Side-chain changes in an antibody Fv against an ABM domain-containing protein

The target is an ABM domain-containing protein: MSATRFEVVATYTTLIGREADVLENLRALAEASRKEPGNLRYEYFQGVEDHSRIVILETYRTSEDFDAHRQTPHFQRIGAETIIPILESRTVSTFESHAD

The starting Fv, with its heavy (H:) and light (L:) chains each numbered sequentially: VH: EVQLVQSGAEVKKPGESLKISCKGSGYTFTDYSIGWVRQMPGKGLEWMGIIFLEQNIIRYSPSFQGQVTISADKSISTAYLQWSSLKASDTAMYYCARVAGGIGADYALDYWGQGTLVTVSS VL: QSVLTQPPSVSGAPGQRVTISCTGSSSLSEHGFVGHWYQQLPGTAPKLLIYGNNNRPSGVPDRFSGSKSGTSASLAITGLQSEDEADYYCQSQDINRIRIVFGGGTKLTVL

Backbone model:
Amino acid sequence: MSATRFEVVATYTTLIGREADVLENLRALAEASRKEPGNLRYEYFQGVEDHSRIVILETYRTSEDFDAHRQTPHFQRIGAETIIPILESRTVSTFESHAD
Amino acid sequence: EVQLVQSGAEVKKPGESLKISCKGSGYTFTDYSIGWVRQMPGKGLEWMGIIFLEQNIIRYSPSFQGQVTISADKSISTAYLQWSSLKASDTAMYYCARVAGGIGADYALDYWGQGTLVTVSS
Amino acid sequence: QSVLTQPPSVSGAPGQRVTISCTGSSSLSEHGFVGHWYQQLPGTAPKLLIYGNNNRPSGVPDRFSGSKSGTSASLAITGLQSEDEADYYCQSQDINRIRIVFGGGTKLTVL
Repeated sequence: MSATRFEVVATYTTLIGREADVLENLRALAEASRKEPGNLRYEYFQGVEDHSRIVILETYRTSEDFDAHRQTPHFQRIGAETIIPILESRTVSTFESHAD
Repeated sequence: EVQLVQSGAEVKKPGESLKISCKGSGYTFTDYSIGWVRQMPGKGLEWMGIIFLEQNIIRYSPSFQGQVTISADKSISTAYLQWSSLKASDTAMYYCARVAGGIGADYALDYWGQGTLVTVSS
Repeated sequence: QSVLTQPPSVSGAPGQRVTISCTGSSSLSEHGFVGHWYQQLPGTAPKLLIYGNNNRPSGVPDRFSGSKSGTSASLAITGLQSEDEADYYCQSQDINRIRIVFGGGTKLTVL
């Protein structure tokens, strides 16, 4: 029986000149997020040709574990109050995958 | 006890300026953002905008961009909503609220001020 | 174009169960949707009633409950009482646009 996993692709466009601040805070958010029992992966990448573009790849056991991620103290402090305000925009795409 | 206390009701004429206040107490003021909500007489709740106190960043609803100014004075735990030139259509109740992004709330407004009634009559 | 749609009114008799719907537009992300509910008693400020889809703040009776399905939220009130007569608002965030949105509100009448 193949296991399913919940994948999240978040794409940020930072405010002009705030790229380094977002990356610094993502380091802290990633470290804390990887400690969550339902998180299987948290990686982030900056666009080589557009430094304002940042992509975050997250994998959770279930969609409920992603909901739990957004409820954590570290998401509140680092994500909601610090990173998100210094973005120009963000999008979040989710899908299920099969572990093979 | 978390409280948000707003300044008193205002009666103004069109063209006058106004600054109303919202003072937070019972919590670390800069740990949460403050949002503003308009309620026109007999109407529903309308989102106006938010100030993220830690980053000192302000985000307006598109309908209110350029129409009002949101600000804060962190030294006295107070947020402000300001008009440079009031219109009769600004007559409404104005609420401030504390905004929480955690605890499953994703920007829930967990504590509200009592409201400031602004009446603008020609 | 409203992002969150509520019925303008609902009614019920004392002791009955009522539900209030809050239907999100297709522009909301199903997996990022989080619904909150506020009660506004006549002449008072709104009060957080349900947060994070199904959580009750301290002091809210357990006859109030919330749920979600996709980009829709539902508030259920059982054992309806006359003091429940109020306006009820749902609220969420449009996760892709970083903005807070309210439903249009639902007036609950207790007959």

Every structure here, like every gain, loss or tie, is computed rather than measured.

The first mutant is H:Y107F, in CDR-H3, where the tyrosine rests against the target's Ala80 and hydrogen bonds to its backbone. The modelled interaction stays about the same, so the starting design remains the template, the best design so far and the base for the next change. Phenylalanine gives up the hydrogen bond and leans on target Ile84 instead, which suggests that the hydroxyl is dispensable.

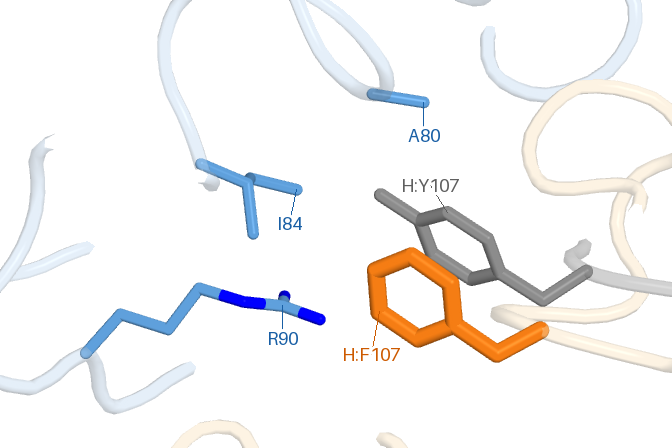
H:Y107F near target Ala80, Ile84 and Arg90, with the old side chain gray, the new one orange and target residues blue. Each close-up shows one of several predicted models, with close polar atoms joined by dashes; some don't hold up in repeat predictions, and the text doesn't count them.

L:G32E changes a CDR-L1 glycine whose backbone hydrogen bonds to target Arg70. The modelled interaction gets stronger, and this mutant becomes the template. The glutamate forms a salt bridge with target Arg90 and touches Val92. The binder also shifts, bringing H:Gln55 and H:Gly102 into hydrogen bonds with target Glu81 while H:Asp106 loses its salt bridge to Arg70. An acid probably suits this arginine-bearing patch, though the shift may contribute too.

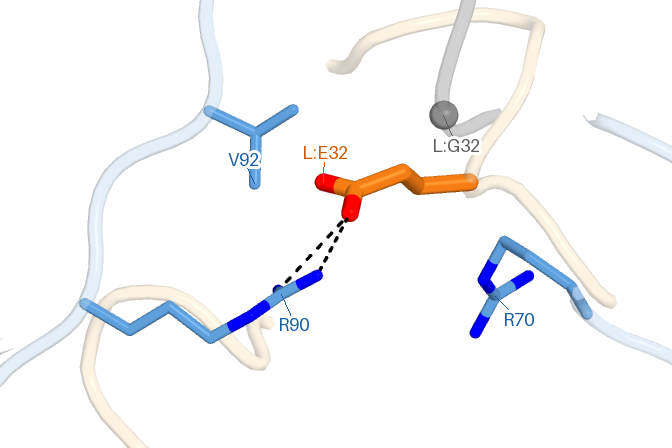
L:G32E with target Arg70, Arg90 and Val92.

In CDR-H3, H:G101N adds a side chain where glycine only grazes target Glu81. The modelled interaction is essentially unchanged, and the template stays. Asparagine lies against Glu81, and H:Asp106 regains its salt bridge to target Arg70. There seems to be room for a side chain here, but the added contacts bring no clear benefit.

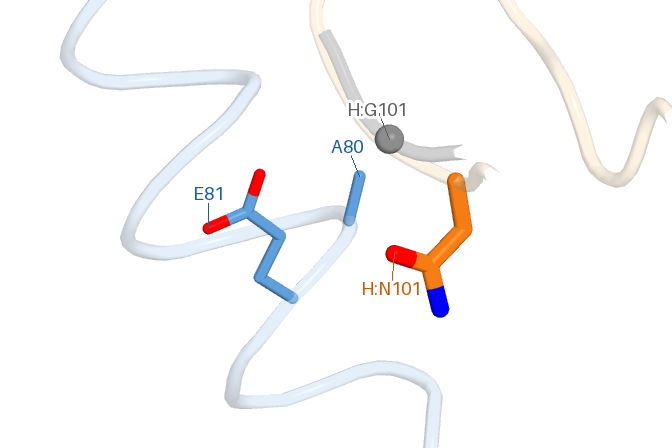
H:G101N beside target Ala80 and Glu81, with the old binder laid onto the new pose.

H:Q55S shortens a CDR-H2 glutamine that hydrogen bonds to the backbone of target Glu81 and rests on Ile86. The result is a weaker modelled interaction, so the change is dropped. Serine keeps the hydrogen bond but no longer reaches Ile86, and the binder settles differently. The lost bulk may matter, although the rearrangement makes a single cause hard to assign.

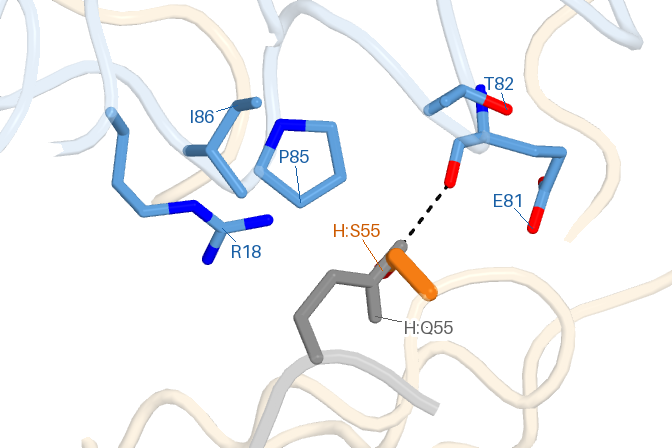
H:Q55S among target Arg18, Glu81, Thr82, Pro85 and Ile86.

L:I98V trims one carbon from a CDR-L3 isoleucine that sits against target Ile84 and Leu87. The modelled interaction weakens, and isoleucine stays. The mutant cannot be placed reliably on the target, so its contacts are unknown. Valine is plausibly too short to fill the space beside these hydrophobic residues.

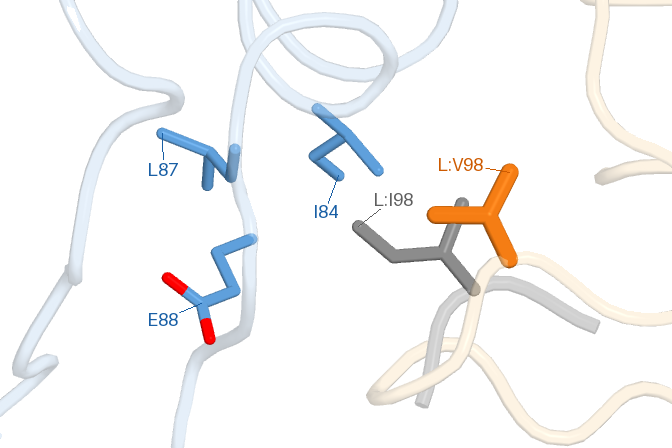
L:I98V with target Ile84, Leu87 and Glu88.

Next comes H:I103H, at a CDR-H3 isoleucine that contacts target Gln71 and Pro73. The modelled interaction holds about level, leaving the template as it is. Histidine only brushes target Gln76 and Glu81, while H:Asp106 picks up bonds to Arg70 and Gln76. Either the isoleucine's packing is worth little, or the gains elsewhere make up for it.

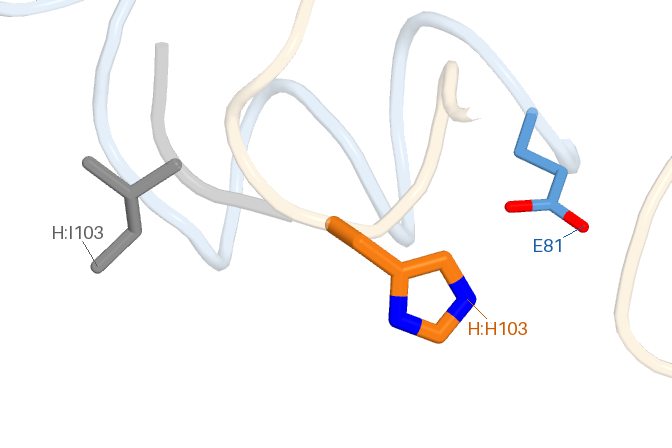
H:I103H near target Glu81, with the old binder laid onto the new pose.

The CDR-L1 histidine replaced in L:H31L touches target Phe6 and Phe66 and hydrogen bonds to Asp67. The swap makes little difference to the modelled interaction and is not carried forward. Leucine meets target Val92 in a shifted pose, where H:Gln55 trades Glu81 for Thr82. The interface appears able to rearrange around the loss of the histidine.

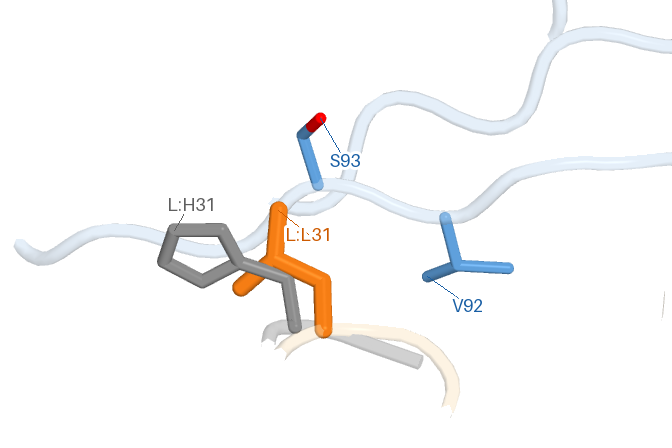
L:H31L near target Val92 and Ser93, with the old binder laid onto the new pose.

H:G104D puts an acid in place of a CDR-H3 glycine that lightly touches target Gln71 and Gln76. This makes the modelled interaction weaker, and the template keeps glycine. The pose moves, and aspartate makes only glancing contact with target Arg70, without a salt bridge. The loop may need glycine's flexibility, or the charge may lose contact with water without finding a good partner.

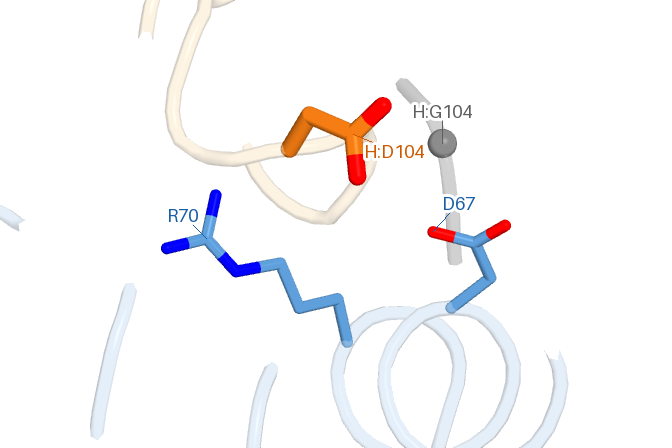
H:G104D near target Asp67 and Arg70, with the old binder laid onto the new pose.

H:Y107I returns to the CDR-H3 tyrosine, which in this template hydrogen bonds to the backbone of target Ala80. The modelled interaction comes out weaker, and the change is set aside. No dependable pose emerges. Since phenylalanine is tolerated in the starting design, the missing aromatic ring is a likelier cause than the missing hydroxyl.

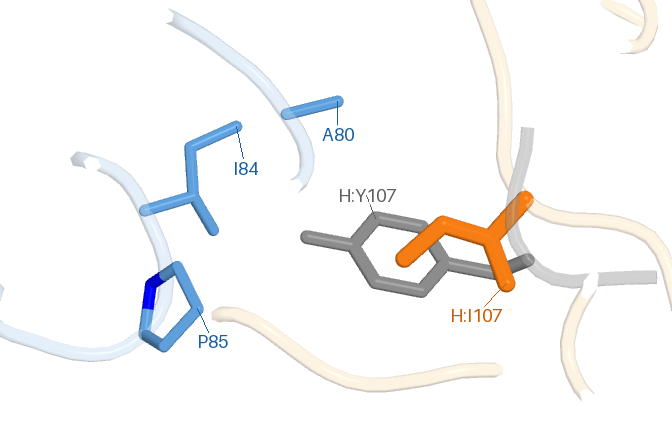
H:Y107I with target Ala80, Ile84 and Pro85.

In CDR-H2, H:R59S replaces an arginine that hydrogen bonds to the backbone of target Leu87 and Glu88. The modelled interaction gets far weaker, so arginine stays. The mutant's placement is too uncertain to read contacts from. Arginine can offer hydrogen bonds to backbone carbonyls at the end of a long side chain, and serine presumably cannot span that gap.

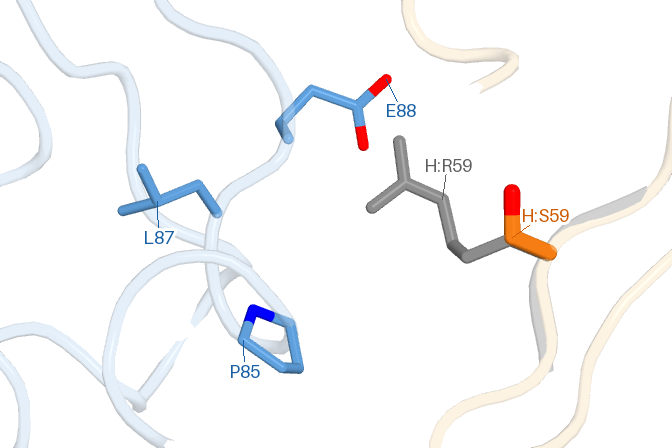
H:R59S near target Pro85, Leu87 and Glu88, with the mutant laid onto the template's pose.

H:R59Q tries glutamine in place of the same arginine and its bonds to the target's Leu87 and Glu88 backbone. The modelled interaction is weaker than the template's, though the loss is smaller than with serine, and the change is dropped. Again the pose is uncertain. Glutamine's longer polar side chain may do part of the job, but it lacks arginine's full reach and charge.

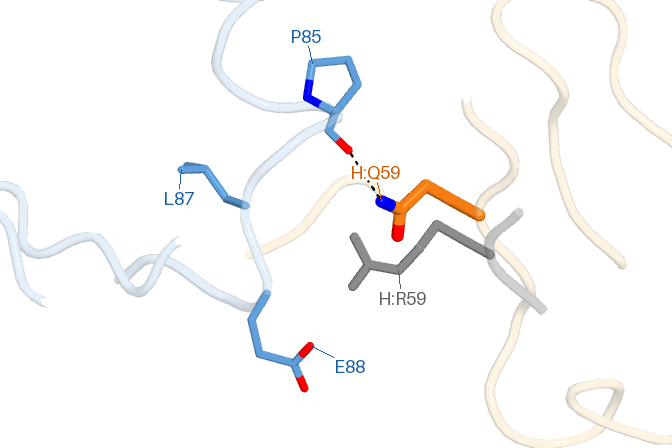
H:R59Q with target Pro85, Leu87 and Glu88.

With H:Q55F, an aromatic ring replaces the CDR-H2 glutamine that bonds to the target's Glu81 backbone and touches Ile86. The modelled interaction is about as strong as before, and the template stands. In a shifted pose, phenylalanine lies against target Arg18, Asp21, Thr82 and Ile86. Broader packing seems to offset the lost hydrogen bond. Taken with serine, this suggests that size matters more here than polarity.

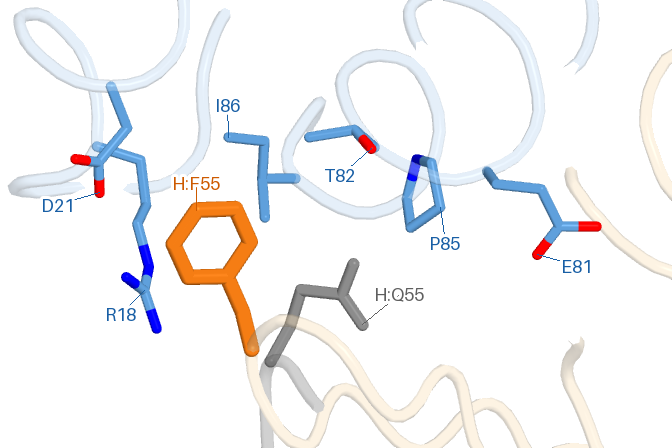
H:Q55F among target Arg18, Asp21, Glu81, Thr82, Pro85 and Ile86.

H:F52M changes the CDR-H2 phenylalanine that sits on target Pro85. A much weaker modelled interaction follows, and phenylalanine is retained. There is no trustworthy pose to inspect. Aromatic faces stack well against proline rings, and a flexible methionine is probably a poor substitute for that flat surface.

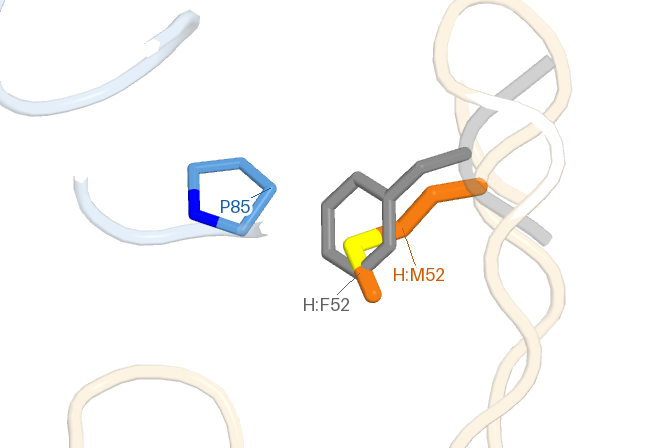
H:F52M beside target Pro85.

H:Y107R brings a positive charge to the CDR-H3 position where tyrosine bonds to the backbone of target Ala80. The modelled interaction weakens sharply, so tyrosine stays. The new contacts cannot be assigned with confidence. Like isoleucine, arginine lacks the ring, and placing a charge near the target's nonpolar Ala80 and Ile84 may add a further cost.

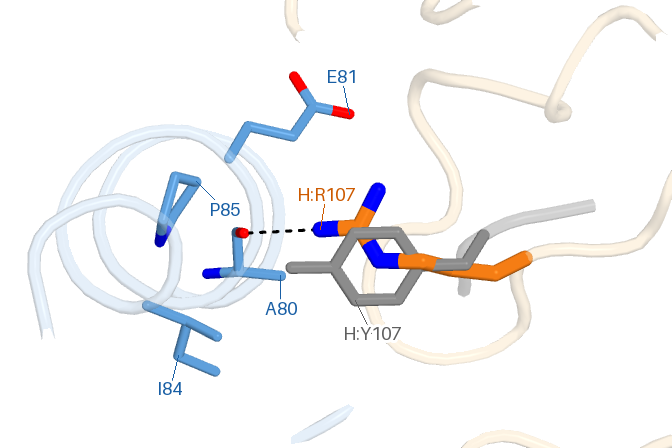
H:Y107R with target Ala80, Glu81, Ile84 and Pro85.

H:I103G removes the CDR-H3 side chain that rests on target Gln71 and Pro73. The modelled interaction gets weaker, and the template is unchanged. Glycine just skims target Gln76. Histidine gives up the same packing without a penalty, so those contacts alone do not explain the result. Another glycine in an already glycine-rich loop may leave it too floppy.

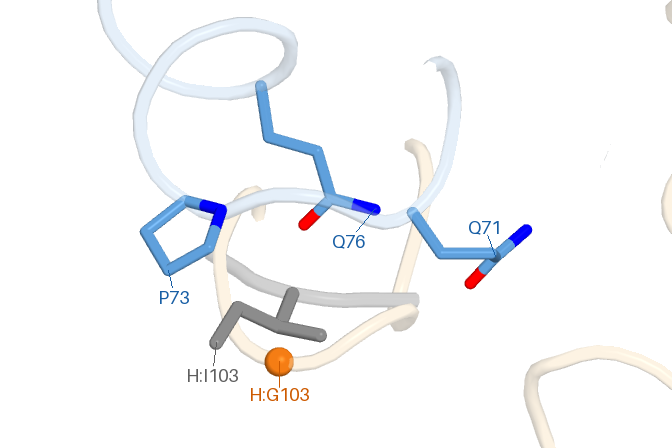
H:I103G with target Gln71, Pro73 and Gln76.

In H:F52L, leucine takes over from the CDR-H2 phenylalanine that contacts target Pro85. This weakens the modelled interaction, less severely than methionine does, and is not kept. The prediction settles on no reliable arrangement. Both replacements are hydrophobic, which points to the ring's shape as the feature that matters.

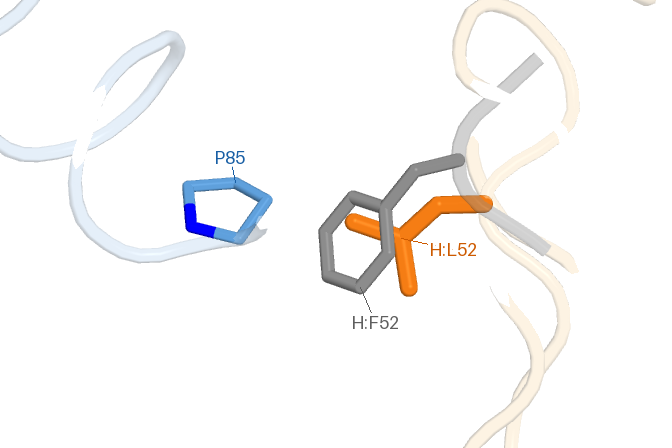
H:F52L beside target Pro85.

H:G101K places a lysine at the CDR-H3 glycine that makes faint contact with target Glu81. The modelled interaction gets far stronger, making this mutant the template, with L:G32E still in place. Lysine lies along Glu81, though it also comes near the like charge of target Arg77. Asparagine touches Glu81 to no benefit, so lysine's length or its attraction to the acid may be responsible. No salt bridge appears, however, and the contacts only partly explain so large a gain.

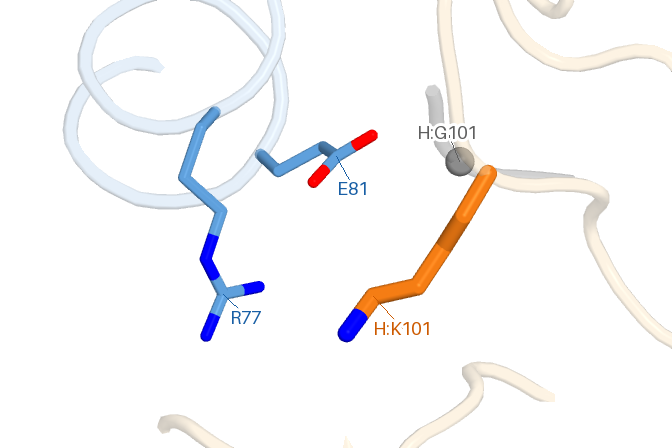
H:G101K with target Arg77 and Glu81.

L:I95F enlarges a CDR-L3 isoleucine that touches target Ile84 and Arg90. The modelled interaction strengthens, and the change joins the template. Phenylalanine keeps those contacts and also reaches target Phe75 and Ala80, while H:Asp106 gains hydrogen bonds to Gln76 and H:Tyr107 bonds to the Ala80 backbone. The ring likely fills a largely hydrophobic space that isoleucine leaves partly empty.

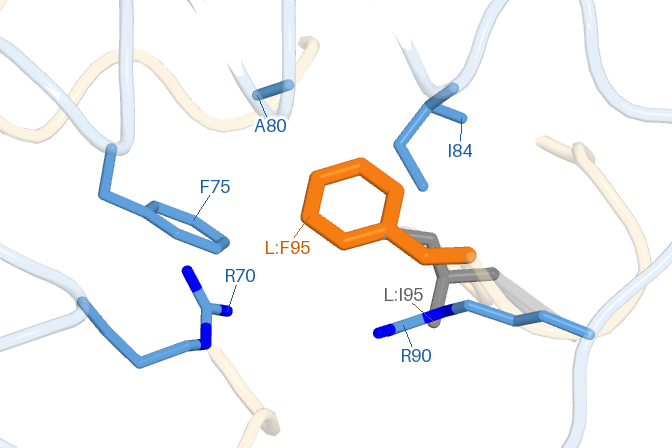
L:I95F among target Arg70, Phe75, Ala80, Ile84 and Arg90.

The best design overall carries L:G32E, H:G101K and L:I95F. Its modelled interaction is far stronger than that of the starting design, and its interface is predicted with confidence.

Its sequence is: VH: EVQLVQSGAEVKKPGESLKISCKGSGYTFTDYSIGWVRQMPGKGLEWMGIIFLEQNIIRYSPSFQGQVTISADKSISTAYLQWSSLKASDTAMYYCARVAKGIGADYALDYWGQGTLVTVSS VL: QSVLTQPPSVSGAPGQRVTISCTGSSSLSEHEFVGHWYQQLPGTAPKLLIYGNNNRPSGVPDRFSGSKSGTSASLAITGLQSEDEADYYCQSQDFNRIRIVFGGGTKLTVL

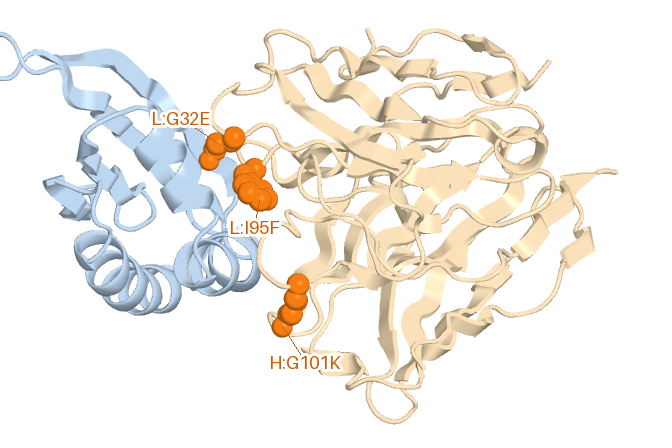
The whole final complex, with the target pale blue, the binder pale orange and the side chains that differ from the start as orange spheres.

The predictions favor a binder that covers the target's nonpolar surface from Ala80 to Leu87 with large, well-fitting side chains. That means aromatic rings at H:Phe52 over target Pro85, at H:Tyr107 by target Ala80, where phenylalanine also appears to serve, and at L:Phe95 against target Phe75 and Ile84. L:Ile98 adds a full-length aliphatic side chain against target Ile84 and Leu87.

Around that core, they favor long charged residues with partners in reach: H:Arg59 for the backbone of target Leu87 and Glu88, H:Lys101 beside target Glu81, and L:Glu32, which pairs with target Arg70 and Arg90 in the final model. There is more latitude at H:Gln55, H:Ile103 and L:His31, which accept phenylalanine, histidine and leucine respectively.

The changes to avoid, by these predictions, are removing the ring from H:Phe52 or H:Tyr107, especially for arginine at the latter, and shortening H:Arg59, H:Gln55 or L:Ile98. Within CDR-H3, they also argue against glycine in place of H:Ile103 and aspartate in place of H:Gly104.